Designing a minibinder for a Brassicaceae beta-1,3-N-acetylglucosaminyltransferase family protein

How can a small protein cover exposed hydrocarbon while also satisfying the polar groups beside it? The target, a beta-1,3-N-acetylglucosaminyltransferase family protein from Brassicaceae, poses this problem with a site where leucines and isoleucines lie among asparagines, charged side chains and exposed backbone.

Target sequence: MASHKLICLVIFFAFITQGYGCEELTLTQSKTGKMVQNKPEWEVKVTNSCPCQFLNTRLSCTGFKSVTPVEISVLAKPTSGDDACLLNNGLIISKNENLSFKYVWDTSYDFKIIYTDINCS

Starting binder, 88 residues: HNYRASLERLGELEWAITVDYDDGSRLIIFIVWYPGNGHSPPVLNLFGILYDDPDRELVDEVLRELVKELRKRLPDEVKITLDIFEAN

In silico complex, binder last:
């Protein structure tokens, strides 16, 4: 009796924690097929398929280069020597929202989400 | 000093203050509320975005005044953060 109830509680708790497993933004990148100054154009997509809000999101951007400007409302670079760019002006990315930005360089830059605040309430 | 400022509410937890300087440069301060998650305190995040290379002494002055006024009005447990960025 006691061990059965404990097992049921553990299973129930594990099921609840499984429901909170969506805690990441998705970042993907591809060529657009366009060339600018003989360099390929790349598109980065950031997608929130989670029921949580993401804010204060930072991408790695040390050494990032582009011959065309990136939309500032999507990606802003730090004024110090810090290596983290600000995504979406730090604003909330809600459920089912996505953002994209484009850049032009000989090779793709490997952007990584290095920080974000998560609000699942 | 020689600037114009305006406040706009972007959403329930989001605001923007736009500061236009006389030389045509601009500072936009994005303000975002993070309520925390039971393990961290609430945070009011400030993101200053610089456009057209404004005078950093003037920018620092506005930001310092804003943080000072916010600190007076917010409960002690609320953290205020400030980070500065440039438009690409």

Every verdict on binding here, like every structure, is computed rather than measured. Each design is made from the best so far, called the working design, and compared with it. Residues belong to the binder unless marked as the target's.

1. Problem: R to Q at position 9 changes a strand 1 residue with no lasting target contact. It comes with L to N at position 13, a loop residue against target I92, and F to H at position 30, which lies on target N89 and L91 from strand 3. Does the trio improve, impair or maintain predicted binding? Solution: It likely impairs binding greatly, and no reliable bound arrangement emerges. Making two hydrophobic contacts polar may be responsible, but this design cannot separate the mutations.

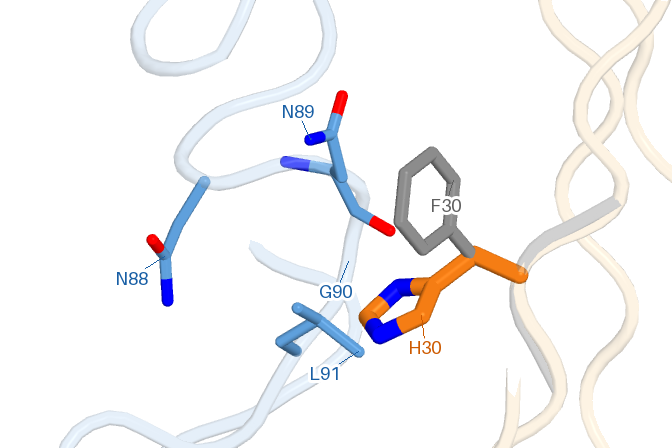
F to H at position 30, overlaid on the earlier pose near target N89 and L91, with the old side chain gray, the new one orange and target residues blue. Throughout, dashed lines are the polar contacts of just the one model drawn; some don't hold up in repeat predictions, and the text doesn't count them.

2. Problem: Is R to Q at position 9 favourable alone, given that the arginine has no regular partner on the target? Solution: Yes, it is predicted to be favourable, and Q9 enters the working design. Glutamine makes no lasting contact either, so the contacts do not explain the gain.

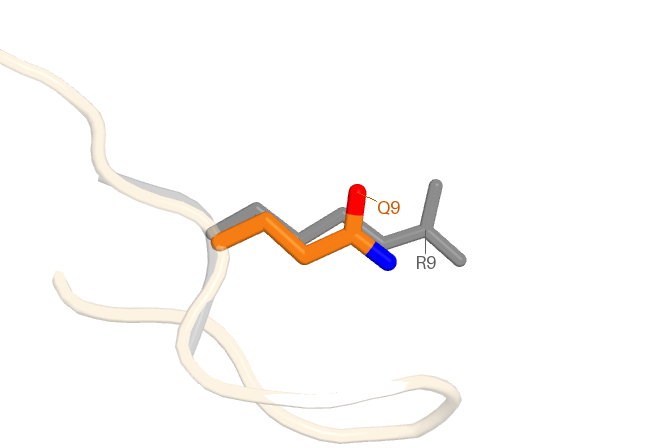
R to Q at position 9, with no target residue near enough to draw.

3. Problem: F to H at position 30, facing target N89 and L91, now comes with Y to Q at position 34 and N to V at position 88. Y34, on strand 3, touches target L55, D117 and N119 and hydrogen-bonds to the backbone of target I118, while the terminal N88 rests on target K77. Is this the better binder? Solution: Yes, it is predicted better, and all three mutations are kept. H30 retains both neighbours and adds a hydrogen bond to target N89, Q34 touches only target D117, and V88 nestles among target F64, V70, L75, A76 and K77. Elsewhere, F85 gains target R58, while P35 and A87 ease away from target N119 and I72, respectively. The new hydrogen bond and hydrophobic packing are plausible contributors, though neither is isolated. With Q9 and H30 both accommodated, N13 becomes the main suspect in design 1.

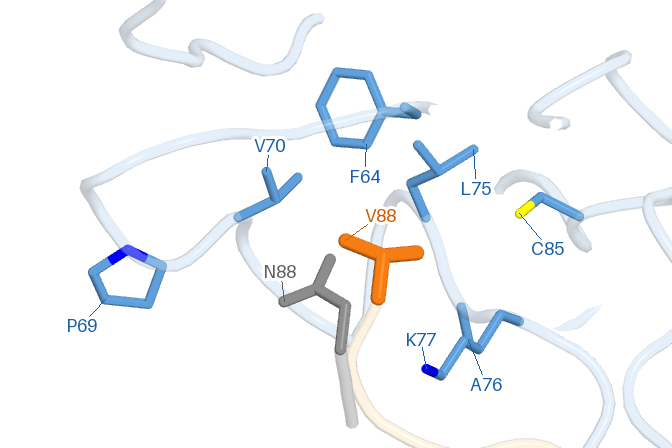
N to V at position 88, with target residues including F64, V70, L75, A76 and K77.

4. Problem: L to K at position 58 alters a helix residue with no persistent target contact. Is it beneficial, detrimental or neutral? Solution: It is predicted to be strongly detrimental, leaving no trustworthy pose. The leucine may support the binder's own core, where a charge would be costly.

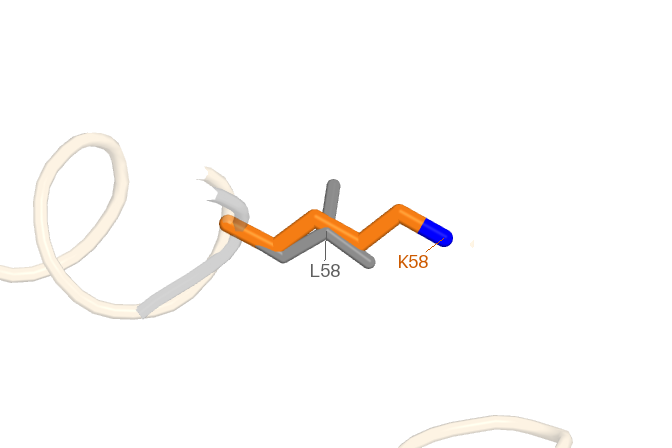
L to K at position 58, with no target residue in range.

5. Problem: F47, on strand 4, covers target N56, L86, N89 and G90. Does F to L at position 47 help or harm? Solution: It harms predicted binding badly, and the complex becomes uncertain. Leucine is still hydrophobic, so the ring's breadth and flatness probably matter.

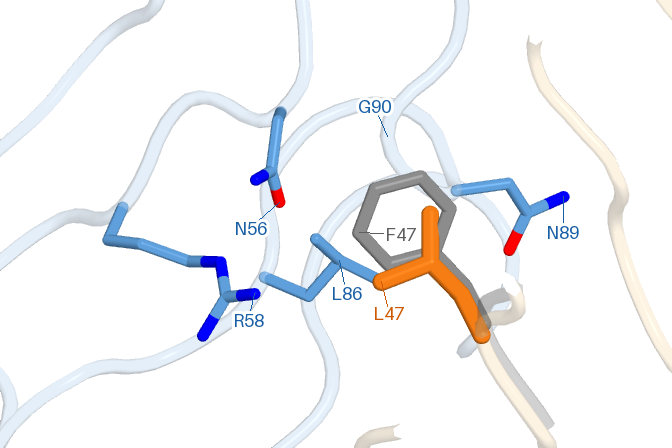
F to L at position 47, beside target N56, R58, L86, N89 and G90.

6. Problem: The loop residue A87 only grazes target I72 and K77. Would A to P at position 87 compromise the binder's hold? Solution: That is unlikely, as the predicted hold stays about the same, and A87 remains. Proline settles against target I72, but this extra contact seems to be worth little.

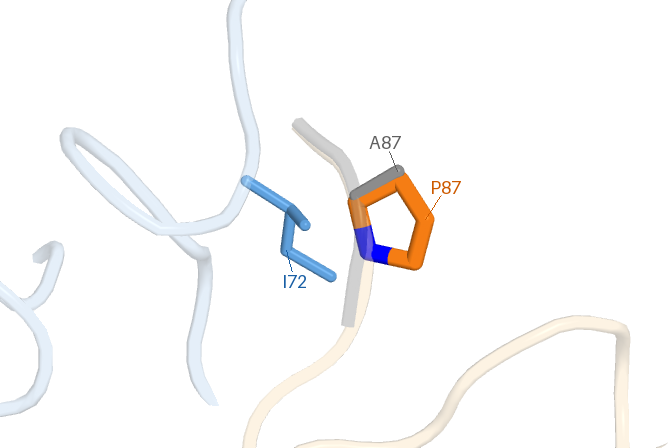
A to P at position 87, beside target I72.

7. Problem: I84, on strand 5, touches target T79, pairs with its backbone and makes a further backbone hydrogen bond to it. What would you estimate for I to L at position 84? Solution: It is expected to impair binding greatly. Leucine keeps the packing and backbone pairing but loses the additional bond. Isoleucine branches next to the backbone and favours strands, so it may hold this segment in better alignment.

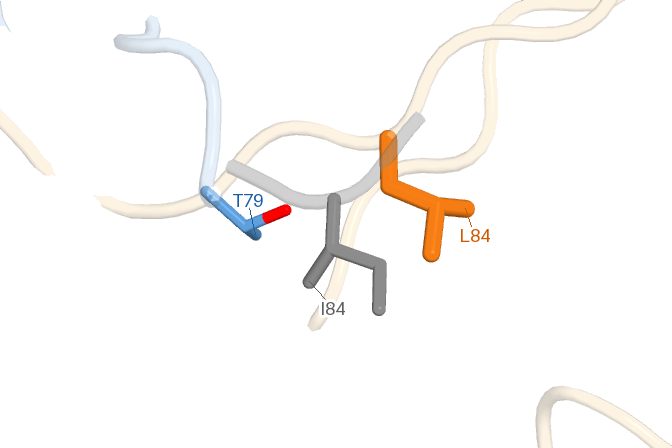
I to L at position 84, beside target T79.

8. Problem: L10 on strand 1 contacts target L91, P35 in a loop brushes target N119, and N45 on strand 4 skims target L55 and N56. Is it favourable to combine L to S at position 10, P to A at position 35 and N to S at position 45? Solution: The prediction is neutral, and none is kept. All three positions lose touch with the target, while Q34 gains a hydrogen bond to target D117. Either the lost contacts are minor or the new bond offsets them.

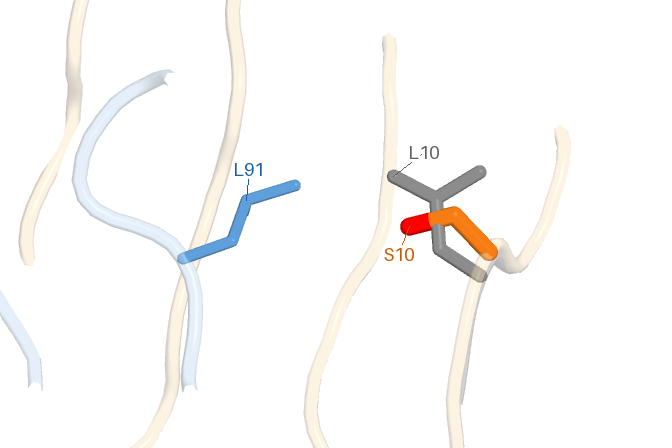
L to S at position 10, beside target L91.

9. Problem: E14, on strand 2, lies against target L91 and I92 and hydrogen-bonds to the latter's backbone. Does E to L at position 14 give the better binder? Solution: No, it is predicted to be far worse. Leucine touches only target L91, L10 loses that same residue, and V32 loses target L55 and L91, although Q34 gains a hydrogen bond to target D117. The glutamate's bond, which leucine cannot make, may position the surrounding hydrophobic contacts.

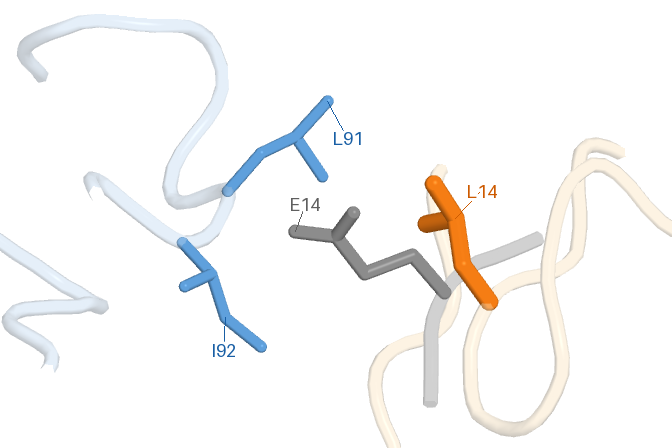
E to L at position 14, beside target L91 and I92.

10. Problem: R56, in the helix, just reaches target T79. Which label fits R to Q at position 56: beneficial, detrimental or neutral? Solution: It is computed to be neutral, so R56 stays. Glutamine has no consistent contact, suggesting that the glancing touch contributes little.

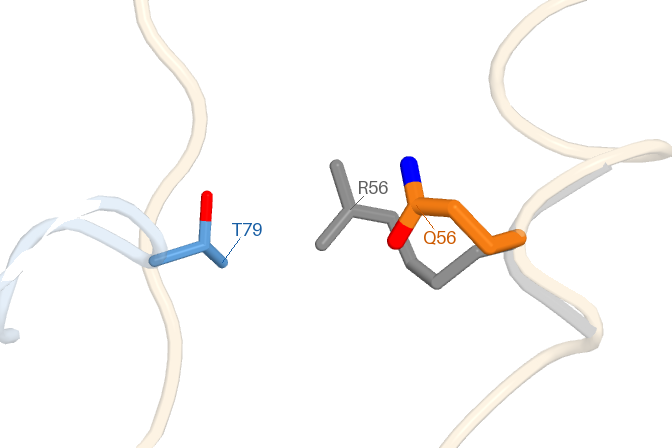
R to Q at position 56, near target T79.

11. Problem: D83, on strand 5, forms a salt bridge with target R58. Plainly, does D to E at position 83 help or harm? Solution: It helps predicted binding, and E83 joins the working design. The bridge persists and P35 regains target N119, though E83 sits near the like charge of target D82. The extra methylene may let the carboxylate meet the arginine more comfortably.

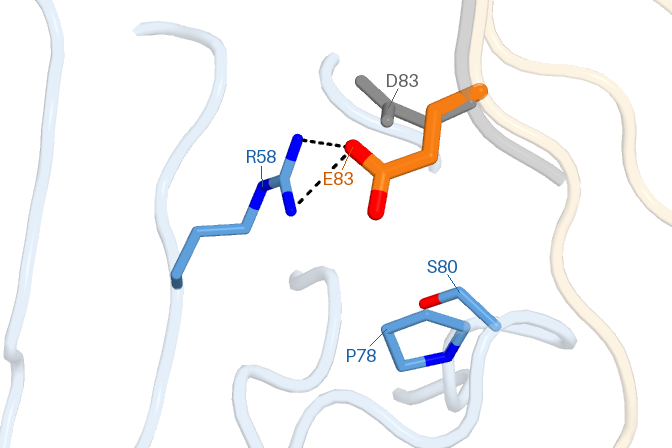
D to E at position 83, beside target R58, P78 and S80.

12. Problem: S to T at position 40 and D to E at position 76 fall in loops, and R to K at position 64 falls in the helix. None of the old residues steadily engages the target. Would these mutations compromise the hold? Solution: Probably not, since the modelled hold is comparable, and the working design stands. The replacements also stay clear of the target and preserve charge, which likely explains the tolerance.

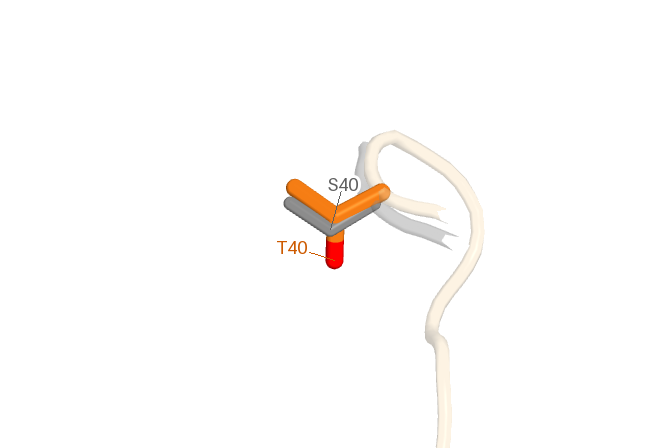
S to T at position 40, with no target residue close enough to show.

13. Problem: P35 rests on target N119. Does P to D at position 35 improve, impair or maintain binding? Solution: It is predicted to impair binding severely, with no dependable placement on the target. Alanine is tolerated here in design 8, alongside other mutations, so aspartate's charge or effect on loop shape is a likelier cause than the loss of proline alone.

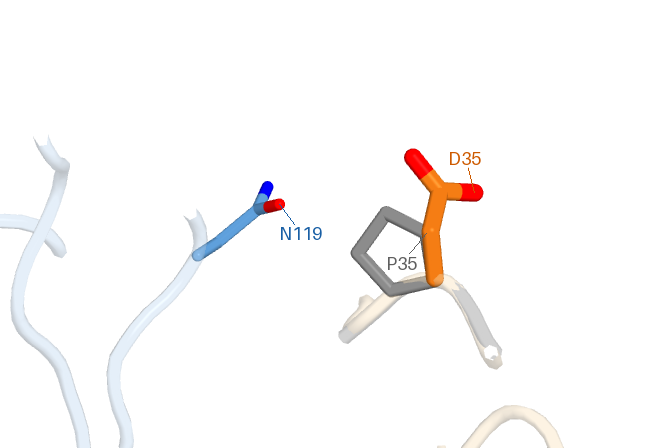
P to D at position 35, overlaid on the earlier pose beside target N119.

14. Problem: I49, on strand 4, presses against target I72. Could you say whether I to N at position 49 is favourable? Solution: It is predicted to be very unfavourable, and no convincing complex forms. An amide probably makes a poor substitute where two hydrocarbon side chains meet.

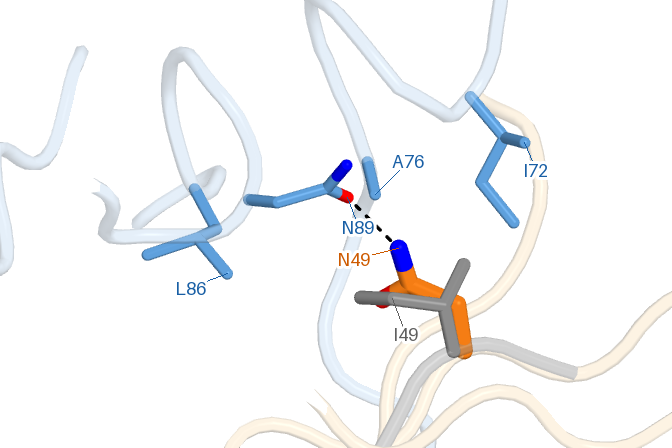
I to N at position 49, near target I72, A76, L86 and N89.

15. Problem: On strand 3, H30 hydrogen-bonds to target N89 and touches target L91, while V32 contacts target L55, L91 and I92. The loop residue P41 has no regular target partner. Do H to Q at position 30, V to I at position 32 and P to G at position 41 make a better binder? Solution: No, the prediction is much worse. Q30 touches only target N89, without the bond, and I32 meets target G90 and L91. L13, P35 and F47 lose target I92, N119 and N89, respectively. The patch appears to fit less closely, but this design cannot assign the blame.

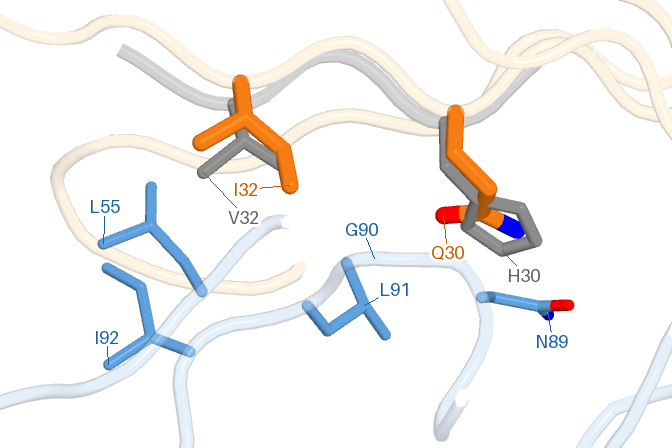
V to I at position 32 and H to Q at position 30, beside target L55, N89, G90, L91 and I92.

16. Problem: Taken alone, is H to Q at position 30, replacing the ring bonded to target N89, beneficial, detrimental or neutral? Solution: It is computed to be highly detrimental. Glutamine touches target N89 and L91 but makes no hydrogen bond. Meanwhile, I49 gains target N89, and E83 moves away from target D82. This mutation could suffice to explain design 15. Since phenylalanine also supports a modelled complex without that bond, both ring shape and hydrogen bonding may count.

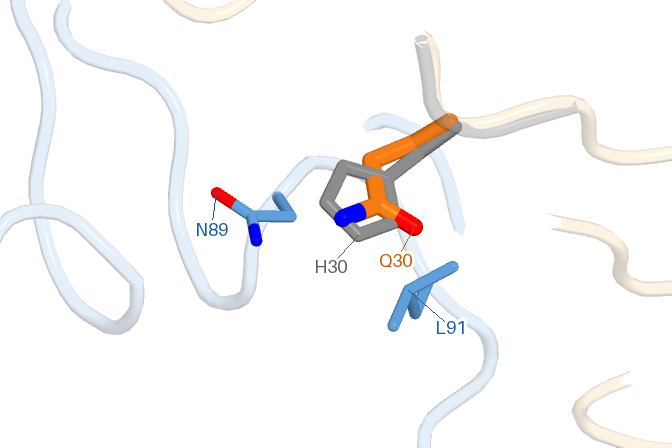
H to Q at position 30, beside target N89 and L91.

17. Problem: E86, on strand 5, pairs with the backbone of target K77 and lies along target K77 and T79. Does E to D at position 86 help or harm? Solution: It greatly harms predicted binding, leaving the pose unresolved. The charge is unchanged, so aspartate's shorter reach and weaker preference for strands are likely causes.

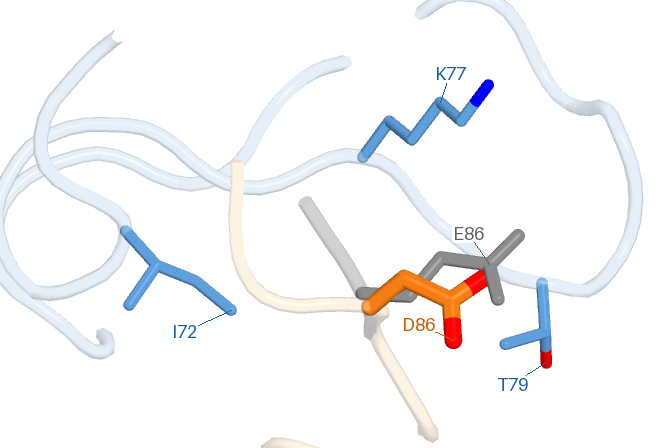
E to D at position 86, overlaid on the earlier pose near target I72, K77 and T79.

18. Problem: Y51, on strand 4, leans on target I72. Would Y to I at position 51 compromise the hold? Solution: Yes, the predicted hold is much poorer, with no credible bound pose. Isoleucine probably cannot match the reach and surface of the aromatic ring.

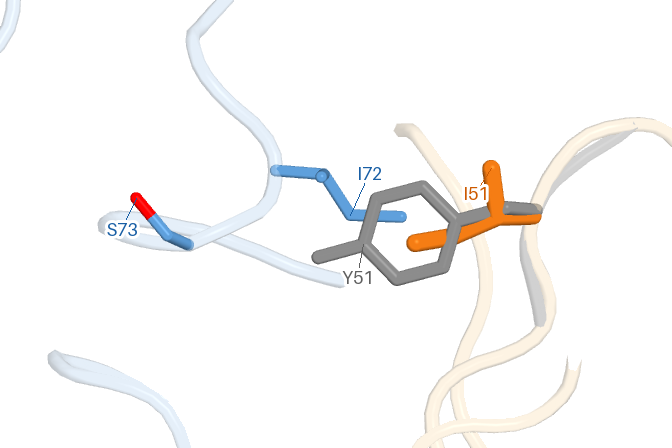
Y to I at position 51, beside target I72 and S73.

The best overall is design 11, which carries Q9, H30, Q34, E83 and V88. It is predicted to bind far better than the start, and its interface is modelled with confidence.

Final sequence: HNYRASLEQLGELEWAITVDYDDGSRLIIHIVWQPGNGHSPPVLNLFGILYDDPDRELVDEVLRELVKELRKRLPDEVKITLEIFEAV

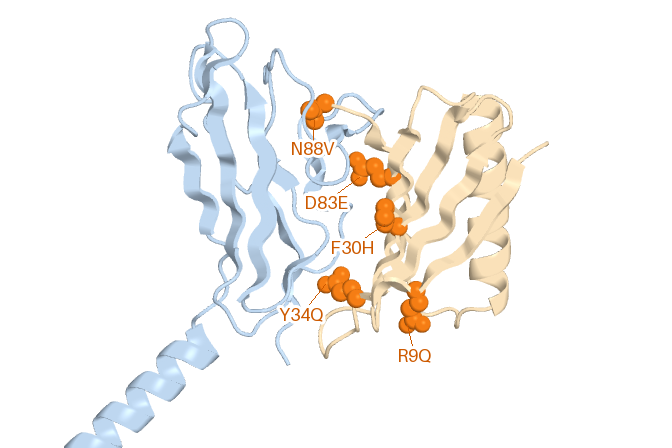
The final complex, with the target pale blue, the binder pale orange and side chains that differ from the start as orange spheres.

For this target, the predictions favour well-fitted hydrophobic cover: an aromatic ring at position 47 over target L86 and G90, and I49 and aromatic Y51 against target I72. L13 and V32 near target I92, and V88 near target F64 and L75, fit this picture, although they are only changed in combination. F85 packs broadly but is untested.

They also favour precise polar contacts: glutamate at position 14 for the backbone of target I92, histidine at 30 for target N89, and glutamate at 83 for target R58. Strand-friendly I84 and E86 appear to support backbone pairing with target T79 and K77. Away from the interface, glutamine is preferred to arginine at position 9.

The predictions argue against aspartate at 35, lysine at 58, and asparagine at 49 or possibly 13. They also discourage treating similar side chains as interchangeable: such swaps pass at positions 40, 64 and 76, off the interface, but are costly at 47, 84 and 86, where length and shape seem to matter.